# Nanobody design review: a Microviridae DNA binding protein

The target is a DNA binding protein from unclassified Microviridae, possibly a single domain of it: MRTNIFSVYDSKALCYGVPFFMATVGAAVRAFQDVANDVNSVINRHPMDFVLYKIGEFDDEKGIVESLQPFISLGHGGDFVKPVSGVLKMTEGVK

The starting nanobody, numbered sequentially along its chain rather than by an antibody scheme: EVQLVESGGGLVQAGGSLRLSCVASGITISTDFMAWYRQPPGNERDWVATIGERVKVYADSVKGRFTVSRDNAKNTLYLQMNSLEPEDTATYYCWDEDYKIWGQGTLVTVSS

The two are predicted to dock like this:
């Protein structure tokens, strides 16, 4: 079985966060969306500074971590922030 | 019974186009995270595209050629595949992340 490896890149600090594992890309994207909409998160406060990447895979039969090159961009935090009803937003139509 | 049923696969020449459909029954998919995966012959299942309520993301190998979409009135997920290449040959599967269910797959064969 192969497990996906993700990291959140901080474009202001110019570094990748601690990698984390998800069974699917969809799980990672949904989790990132949830964090981007959490008012207590740094991603909510600075949504355009953070990028979700798929950076590799883990093969649990061989015990091998395989890095992707290039990494796959799954979007910025701002792409996932929900519009707030009754508040003027420039981000309408974000996909 | 909850089901995802894919259709639209077939034989197509390189450079051609196909549109795949995934019809959901027993659940409403309008706000779910849905995905397309593909399994080339003799290989593991690879992620192709994911659609959420406000987002679409693609694997690099298909970006610019494939478009994921959904029609909420028809409870149907689509994959528009353009500029098809022989390496796109695979069985294509629909996945609902929220309910954790797979479709049964539809075969796409791209001939040179």
């Amino acid at each position: 079985m192969r497990t996906n490896i993700f990291s959140v890149y901080d474009s202001k600090a110019l570094c990748y966060g601690v990698p984390f594992f998800m069974a699917t890309v969809g799980a990672a994207v949904r989790a990132f969306q949830d964090v981007a909409n959490d008012v207590n998160s740094v991603i909510n406060r600075h949504p355009m500074d953070f990028v979700l990447y798929k950076i590799g895979e883990f093969d649990d039969e061989k015990g091998i971590v395989e890095s992707l090159q290039p990494f796959i961009s799954l979007g910025h935090g701002g792409d996932f922030v929900k519009p707030v009803s009754g508040v003027l937003k420039m981000t309408e139509g974000v996909k | 019974e909850v089901q995802l049923v894919e259709s639209g696969g077939g034989l197509v020449q390189a450079g051609g186009s196909l549109r795949l459909s995934c019809v959901a029954s027993g659940i409403t998919i309008s706000t779910d995270f849905m995905a397309w995966y593909r399994q080339p012959p003799g290989n593991e299942r690879d992620w192709v595209a994911t659609i959420g309520e406000r987002v679409k993301v693609y694997a690099d190998s298909v970006k610019g050629r494939f478009t994921v979409s959904r029609d909420n009135a028809k409870n149907t997920l689509y994959l528009q595949m353009n500029s098809l290449e022989p390496e796109d040959t695979a069985t294509y599967y629909c996945w609902d992340e929220d309910y954790k269910i797979w479709g049964q797959g539809t075969l796409v064969t791209v001939s040179s």

Every structure and outcome here is a computed prediction, not a laboratory measurement.

## F33W

The first candidate puts tryptophan in place of the binder's Phe33, a CDR1 residue that rests against Val29, Arg30 and Gln33 on a target helix. With F33W, engagement of the target is predicted to stay about the same, so the starting design remains the baseline.

Trp33 meets the same three residues, while the binder's Glu97 loses its contact with target Gly26. The larger ring fits but finds no new partner in this model.

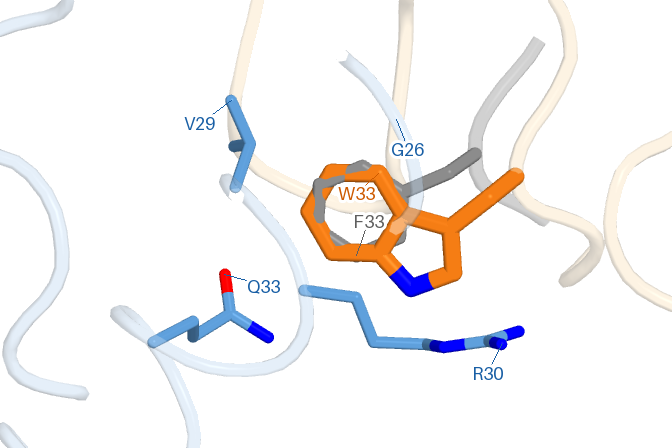
F33W beside target Gly26, Val29, Arg30 and Gln33, with the old side chain in gray, the new one in orange and target residues in blue. The close-ups each come from a single predicted structure, whose polar contacts are dashed; only those that persist from model to model count as bonds in the text.

## K100E

The binder's Lys100, in CDR3, lies close to target Arg30, setting two positive charges side by side. K100E reverses the binder's charge there. The predicted consequence for complex formation is negligible, and the baseline keeps lysine.

Glu100 has no steady contact with the target. The like-charge pairing is gone, but no salt bridge replaces it, which suggests that the repulsion costs little.

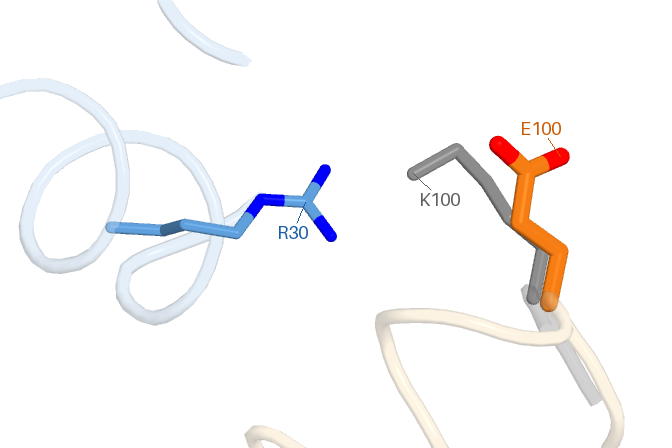
K100E with target Arg30.

## V57T

Val57, in the binder's CDR2, lies against Leu74 on a target strand. V57T exchanges one of its methyl groups for a hydroxyl. The predicted outcome is a large loss of engagement, and the change is dropped.

The candidate has no reliable binding pose, so its contacts cannot be read. Because threonine is nearly the same shape as valine, polarity is the likely problem: a hydroxyl pressed against leucine gives up water without gaining a hydrogen bond.

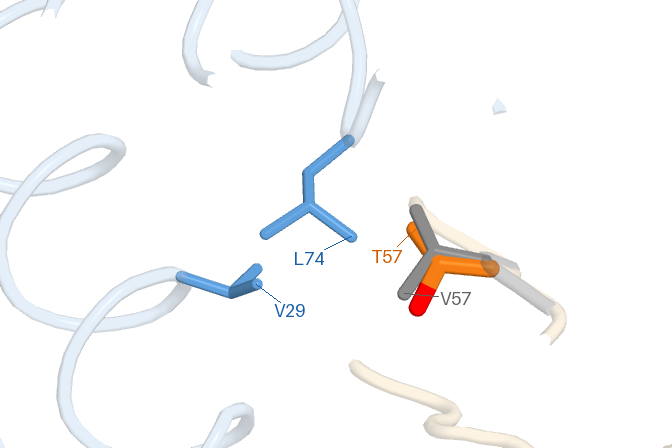
V57T laid onto the baseline's pose, with target Val29 and Leu74.

## R54I

The binder's Arg54, also in CDR2, touches Lys82 and Pro83 of the target. Carrying R54I, the binder is predicted to bind better than the baseline, and this candidate becomes the new baseline.

Ile54 settles against target Phe80, Val81 and Lys82, and the neighboring binder residue Glu53 gains a salt bridge to Lys82. A branched hydrocarbon plausibly suits the phenyl ring and valine better than arginine does. Removing a positive charge beside Lys82 may also help that lysine pair with Glu53.

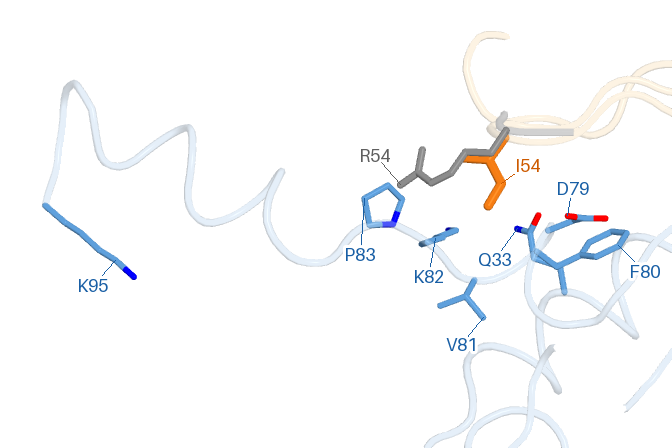
R54I with the target's Asp79 to Pro83 stretch, Gln33 and Lys95.

## E97D

Glu97, in the binder's CDR3, hydrogen-bonds to target Thr24 and lies over Gly26 and Ala27 near the start of the helix. If E97D shortens it by one methylene, engagement is expected to be severely impaired. Glutamate stays.

No dependable pose emerges for this candidate. The charge is unchanged, so reach is the probable issue: aspartate may be too short to meet Thr24 while the rest of the binder stays seated.

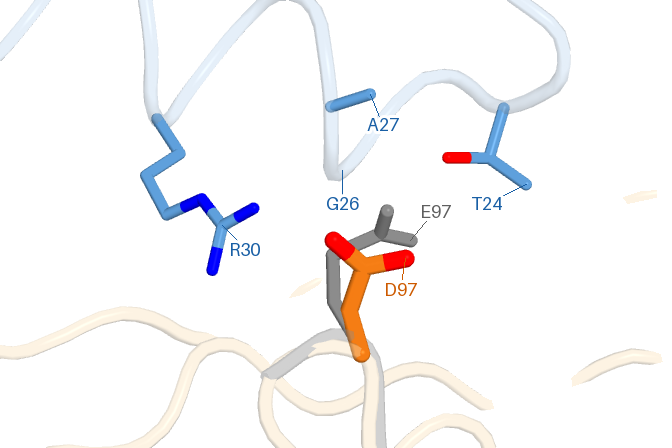
E97D laid onto the baseline's pose, with target Thr24, Gly26, Ala27 and Arg30.

## F33I

F33I replaces the binder's aromatic ring against target Val29, Arg30 and Gln33 with a branched aliphatic side chain. For complex formation, the prediction is a loss, and the change is not kept.

Ile33 holds on to Val29 and Arg30 but trades Gln33 for Gly26, while the binder's Val55 picks up target Asp79. Isoleucine may cover this face of the helix less well than a flat ring, though the contacts alone do not establish the cause.

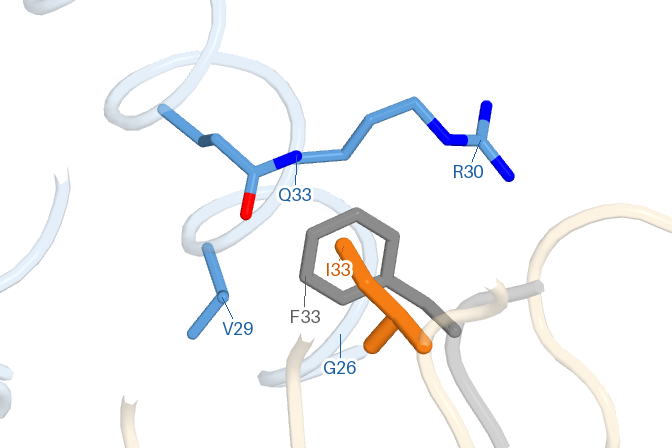
F33I with target Gly26, Val29, Arg30 and Gln33.

## D98E

The binder's Asp98, in CDR3, forms a salt bridge with target Arg30. D98E lengthens the acid by one carbon. The computed outcome is essentially no change in engagement, and the baseline retains aspartate.

Glu98 preserves the salt bridge and also leans against the arginine. Two flexible, charged side chains can probably adjust to a small difference in length, with no net benefit.

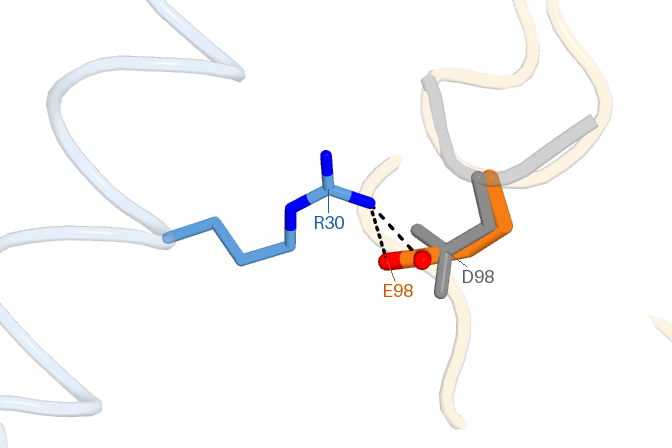
D98E with target Arg30.

## T50V

Thr50, in the binder's CDR2, only grazes target Val25 and Gly26. Carrying T50V, which swaps the hydroxyl for a methyl group, the binder is about level with the baseline in predicted binding. Threonine is retained.

Val50 makes fuller contact with Gly26, to no evident advantage. The hydroxyl appears dispensable when the side chain keeps its size and branching.

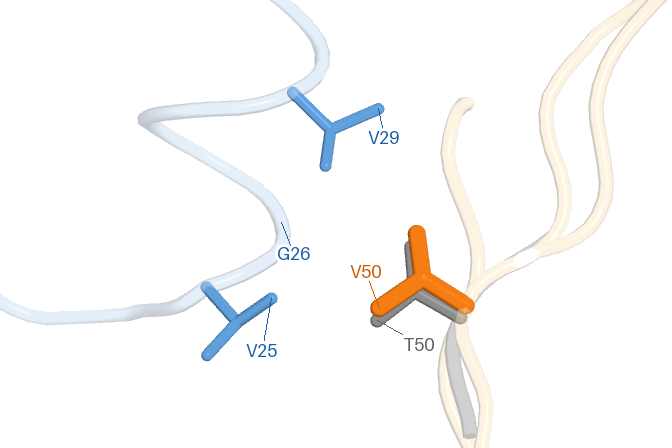
T50V with target Val25, Gly26 and Val29.

## E97W

This candidate puts a bulky indole where the binder's Glu97 bonds to target Thr24 and covers Gly26 and Ala27. If the binder takes on E97W, its engagement will likely be greatly weakened, so the baseline stands.

The prediction does not settle on a trustworthy pose. Tryptophan cannot accept the hydrogen bond as a carboxylate can, and it may be too large for a spot so close to the target's backbone.

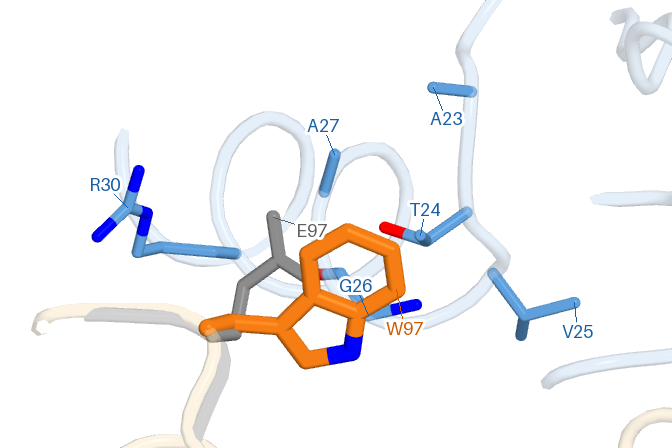
E97W laid onto the baseline's pose, with target Ala23 to Ala27 and Arg30.

## I54Q

The baseline's Ile54 sits against target Phe80, Val81 and Lys82, and I54Q makes it polar but uncharged. The modelled consequence for complex formation is a large loss. Isoleucine stays.

Gln54 donates a hydrogen bond to the backbone of Val81 and still touches Lys82, but leaves Phe80. The new bond apparently cannot repay the lost nonpolar packing. This also suggests that removing arginine's charge is not enough to explain the earlier gain from isoleucine.

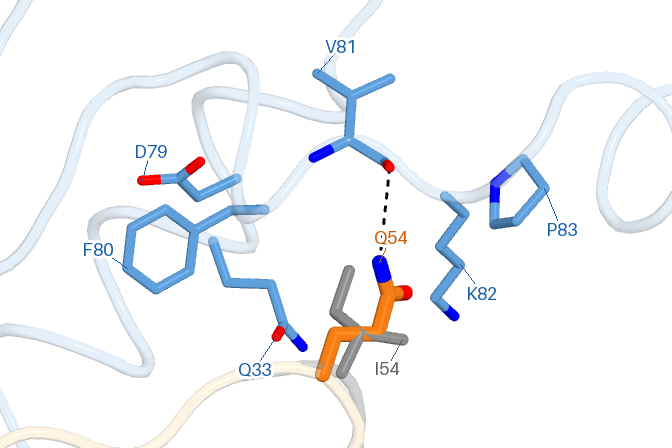
I54Q with the target's Asp79 to Pro83 stretch and Gln33.

## V55N

Next along CDR2, the binder's Val55 also rests on target Phe80. V55N introduces a small amide there. The predicted outcome for engagement is a loss, and the candidate is set aside.

Asn55 still touches Phe80, so the partner is the same and the chemistry differs. An amide is probably a poorer match for the ring than valine's methyl groups, and it gains no hydrogen bond to the target in return.

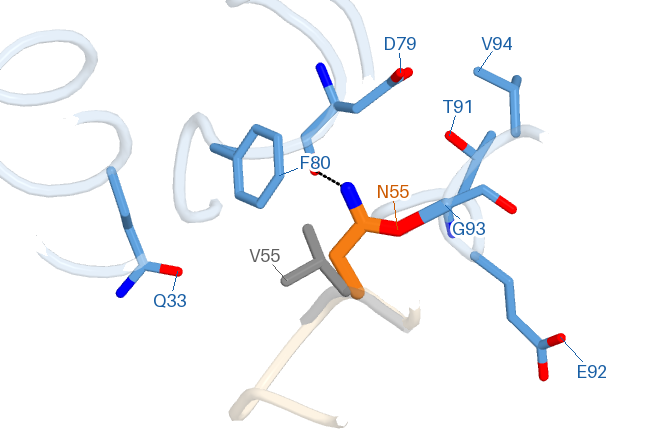
V55N with target Gln33, Asp79, Phe80 and the Thr91 to Val94 stretch.

## V55L

V55L keeps the binder's side chain against target Phe80 nonpolar but makes it longer. Carrying this change, the binder is predicted to bind far less well than the baseline, which keeps valine.

Leu55 also touches Phe80, so the contacts do not explain the drop. Both asparagine and leucine branch farther from the backbone than valine, so its compact shape may matter beyond its hydrophobicity.

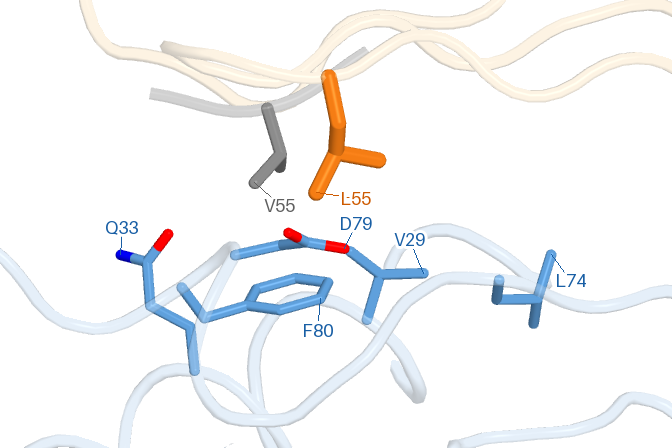
V55L with target Val29, Gln33, Leu74, Asp79 and Phe80.

## D98N

D98N removes the charge with which the binder's Asp98 pairs with target Arg30, leaving its shape much the same. With this change, engagement is expected to be preserved, and the baseline is left as it is.

Asn98 merely brushes Arg30. Since neither lengthening nor neutralizing the acid makes much difference, this salt bridge seems to contribute little, as is common for charge pairs exposed to water.

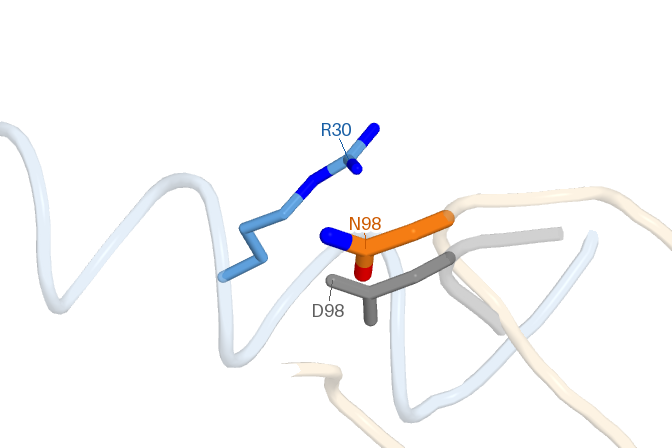
D98N with target Arg30.

## E97M

E97M offers an unbranched, nonpolar side chain of similar length in place of the binder's Glu97, which bonds to target Thr24 and lies on Gly26 and Ala27. Complex formation is predicted to suffer, and the change is not adopted.

Met97 keeps Gly26 and Ala27 and reaches Arg30, but the hydrogen bond is gone. Elsewhere, binder Val57 gains target Val29, and binder Phe33 loses target Gln33. Methionine's loss is smaller than that of aspartate or tryptophan, which suggests that glutamate-like dimensions provide part of the fit and the carboxylate the rest.

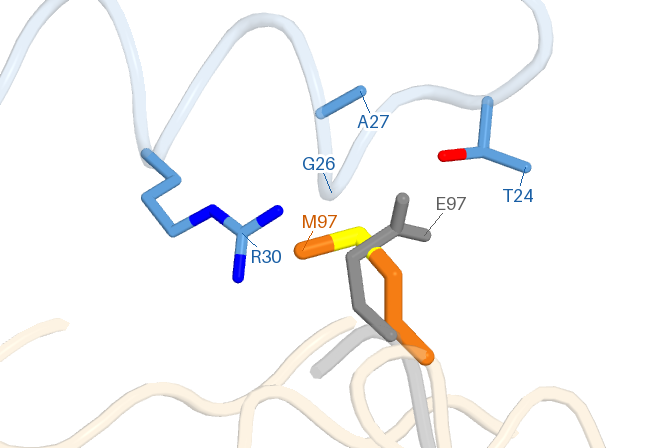
E97M with target Thr24, Gly26, Ala27 and Arg30.

## F33P

F33P replaces the binder's Phe33, on target Val29, Arg30 and Gln33, with a small residue that constrains the backbone. The predicted outcome is little change in engagement, and phenylalanine remains in the baseline.

Pro33 touches Gly26 and Arg30, and CDR2 adjusts its contacts. Binder Glu53 gains a hydrogen bond to target Gln33, Val55 reaches target Asp79, and Ile54 lets go of target Lys82. These shifts may offset the missing phenyl ring, which could be why proline fares better than isoleucine. An aromatic residue is evidently not essential here.

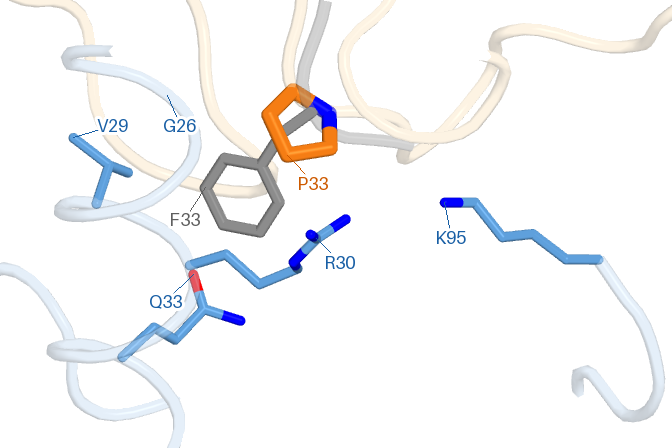
F33P with target Gly26, Val29, Arg30, Gln33 and Lys95.

## F33W with Ile54

F33W is now made on the baseline containing Ile54, where the binder's Phe33 still meets target Val29, Arg30 and Gln33. Carrying both changes, the binder is improved in predicted binding and becomes the new baseline.

Trp33 keeps all three partners and also reaches target Phe80, the ring that binder Ile54 and Val55 lie against. That contact is absent when the same change is made alongside Arg54. Ile54 plausibly seats the binder so that the indole can join this nonpolar cluster, so a neutral change can be worth revisiting once its surroundings differ.

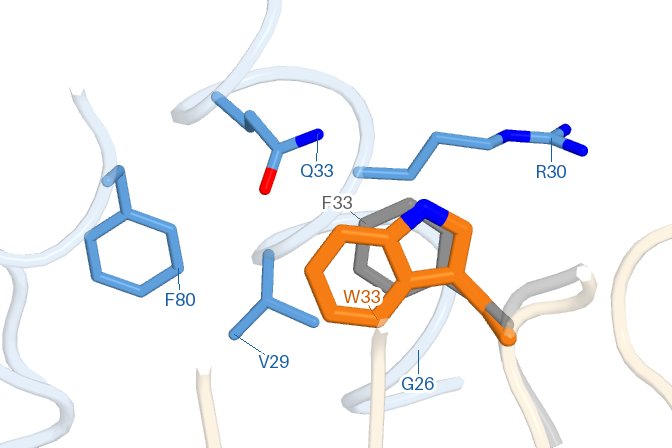
F33W with target Gly26, Val29, Arg30, Gln33 and Phe80.

## T50A

In this baseline, the binder's Thr50 lightly touches target Val25, Gly26 and Val29. If T50A trims it to a methyl group, engagement will likely fall sharply. Threonine is kept.

Ala50 has no steady target contact, but losing such light contacts hardly explains so large an effect. Valine is tolerated here, albeit on the previous baseline, so a branched side chain may fill space or support neighboring binder residues.

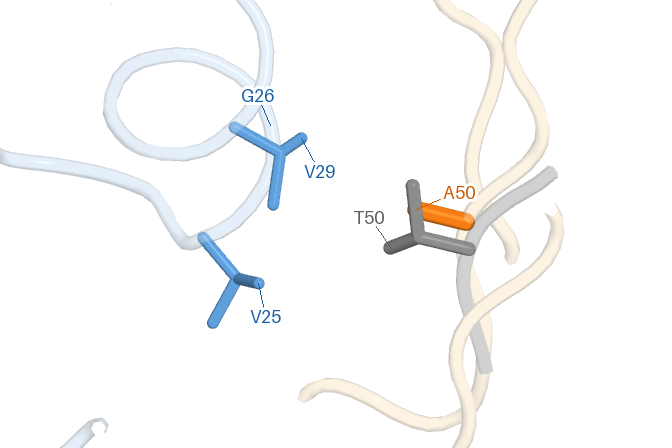
T50A with target Val25, Gly26 and Val29.

## T28D

The binder's Thr28, in CDR1, makes no steady contact with the target, and T28D adds a negative charge there. The computed consequence for complex formation is about nil, and the change is not carried forward.

Asp28 likewise finds no partner, and is probably too far from the target to matter.

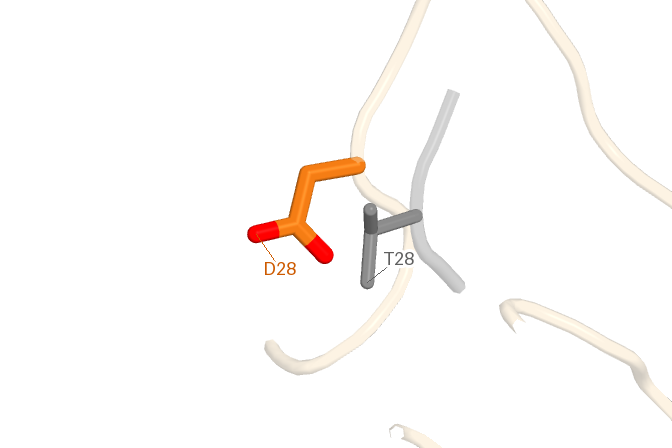
T28D, with no target residue close enough to be drawn.

## The resulting design and what the target favors

The best design overall carries R54I and F33W: EVQLVESGGGLVQAGGSLRLSCVASGITISTDWMAWYRQPPGNERDWVATIGEIVKVYADSVKGRFTVSRDNAKNTLYLQMNSLEPEDTATYYCWDEDYKIWGQGTLVTVSS

It is predicted to bind far better than the starting nanobody, with moderate confidence in the modelled interface.

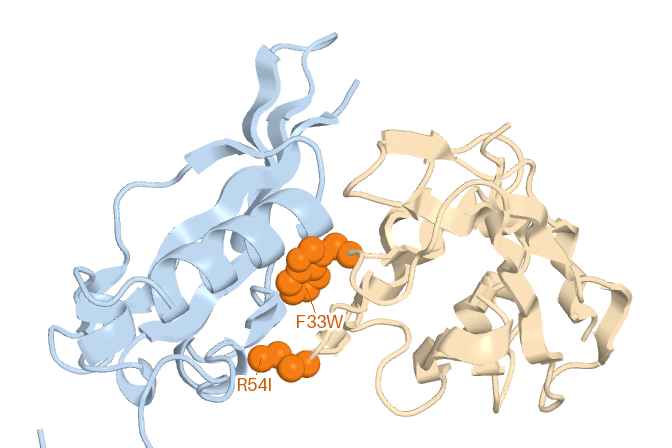
The whole final complex, with the target in pale blue, the binder in pale orange and the side chains changed from the start as orange spheres.

The predictions favor a nonpolar cluster around target Phe80: isoleucine at binder position 54, compact valine at 55 and, with Ile54 present, tryptophan at 33 spanning from the Val29 to Gln33 helix face. Beside it, binder Glu53 pairs with target Lys82. Target Leu74 is covered by binder Val57 and framework Trp47, which also meets target Val25, though neither Trp47 nor Glu53 is varied. At binder position 97, the predictions favor glutamate, with the length and chemistry to bond to target Thr24. At 50 they favor a small branched residue such as threonine or valine.

They disfavor polar replacements at binder positions 54, 55 and 57, leucine at 55, isoleucine at 33, alanine at 50, and shorter, bulkier or nonpolar substitutes for Glu97. The changes tried at binder positions 98 and 100 near target Arg30, and at 28, make little predicted difference, so close nonpolar fit and the Glu97 contact deserve priority over tuning those charges.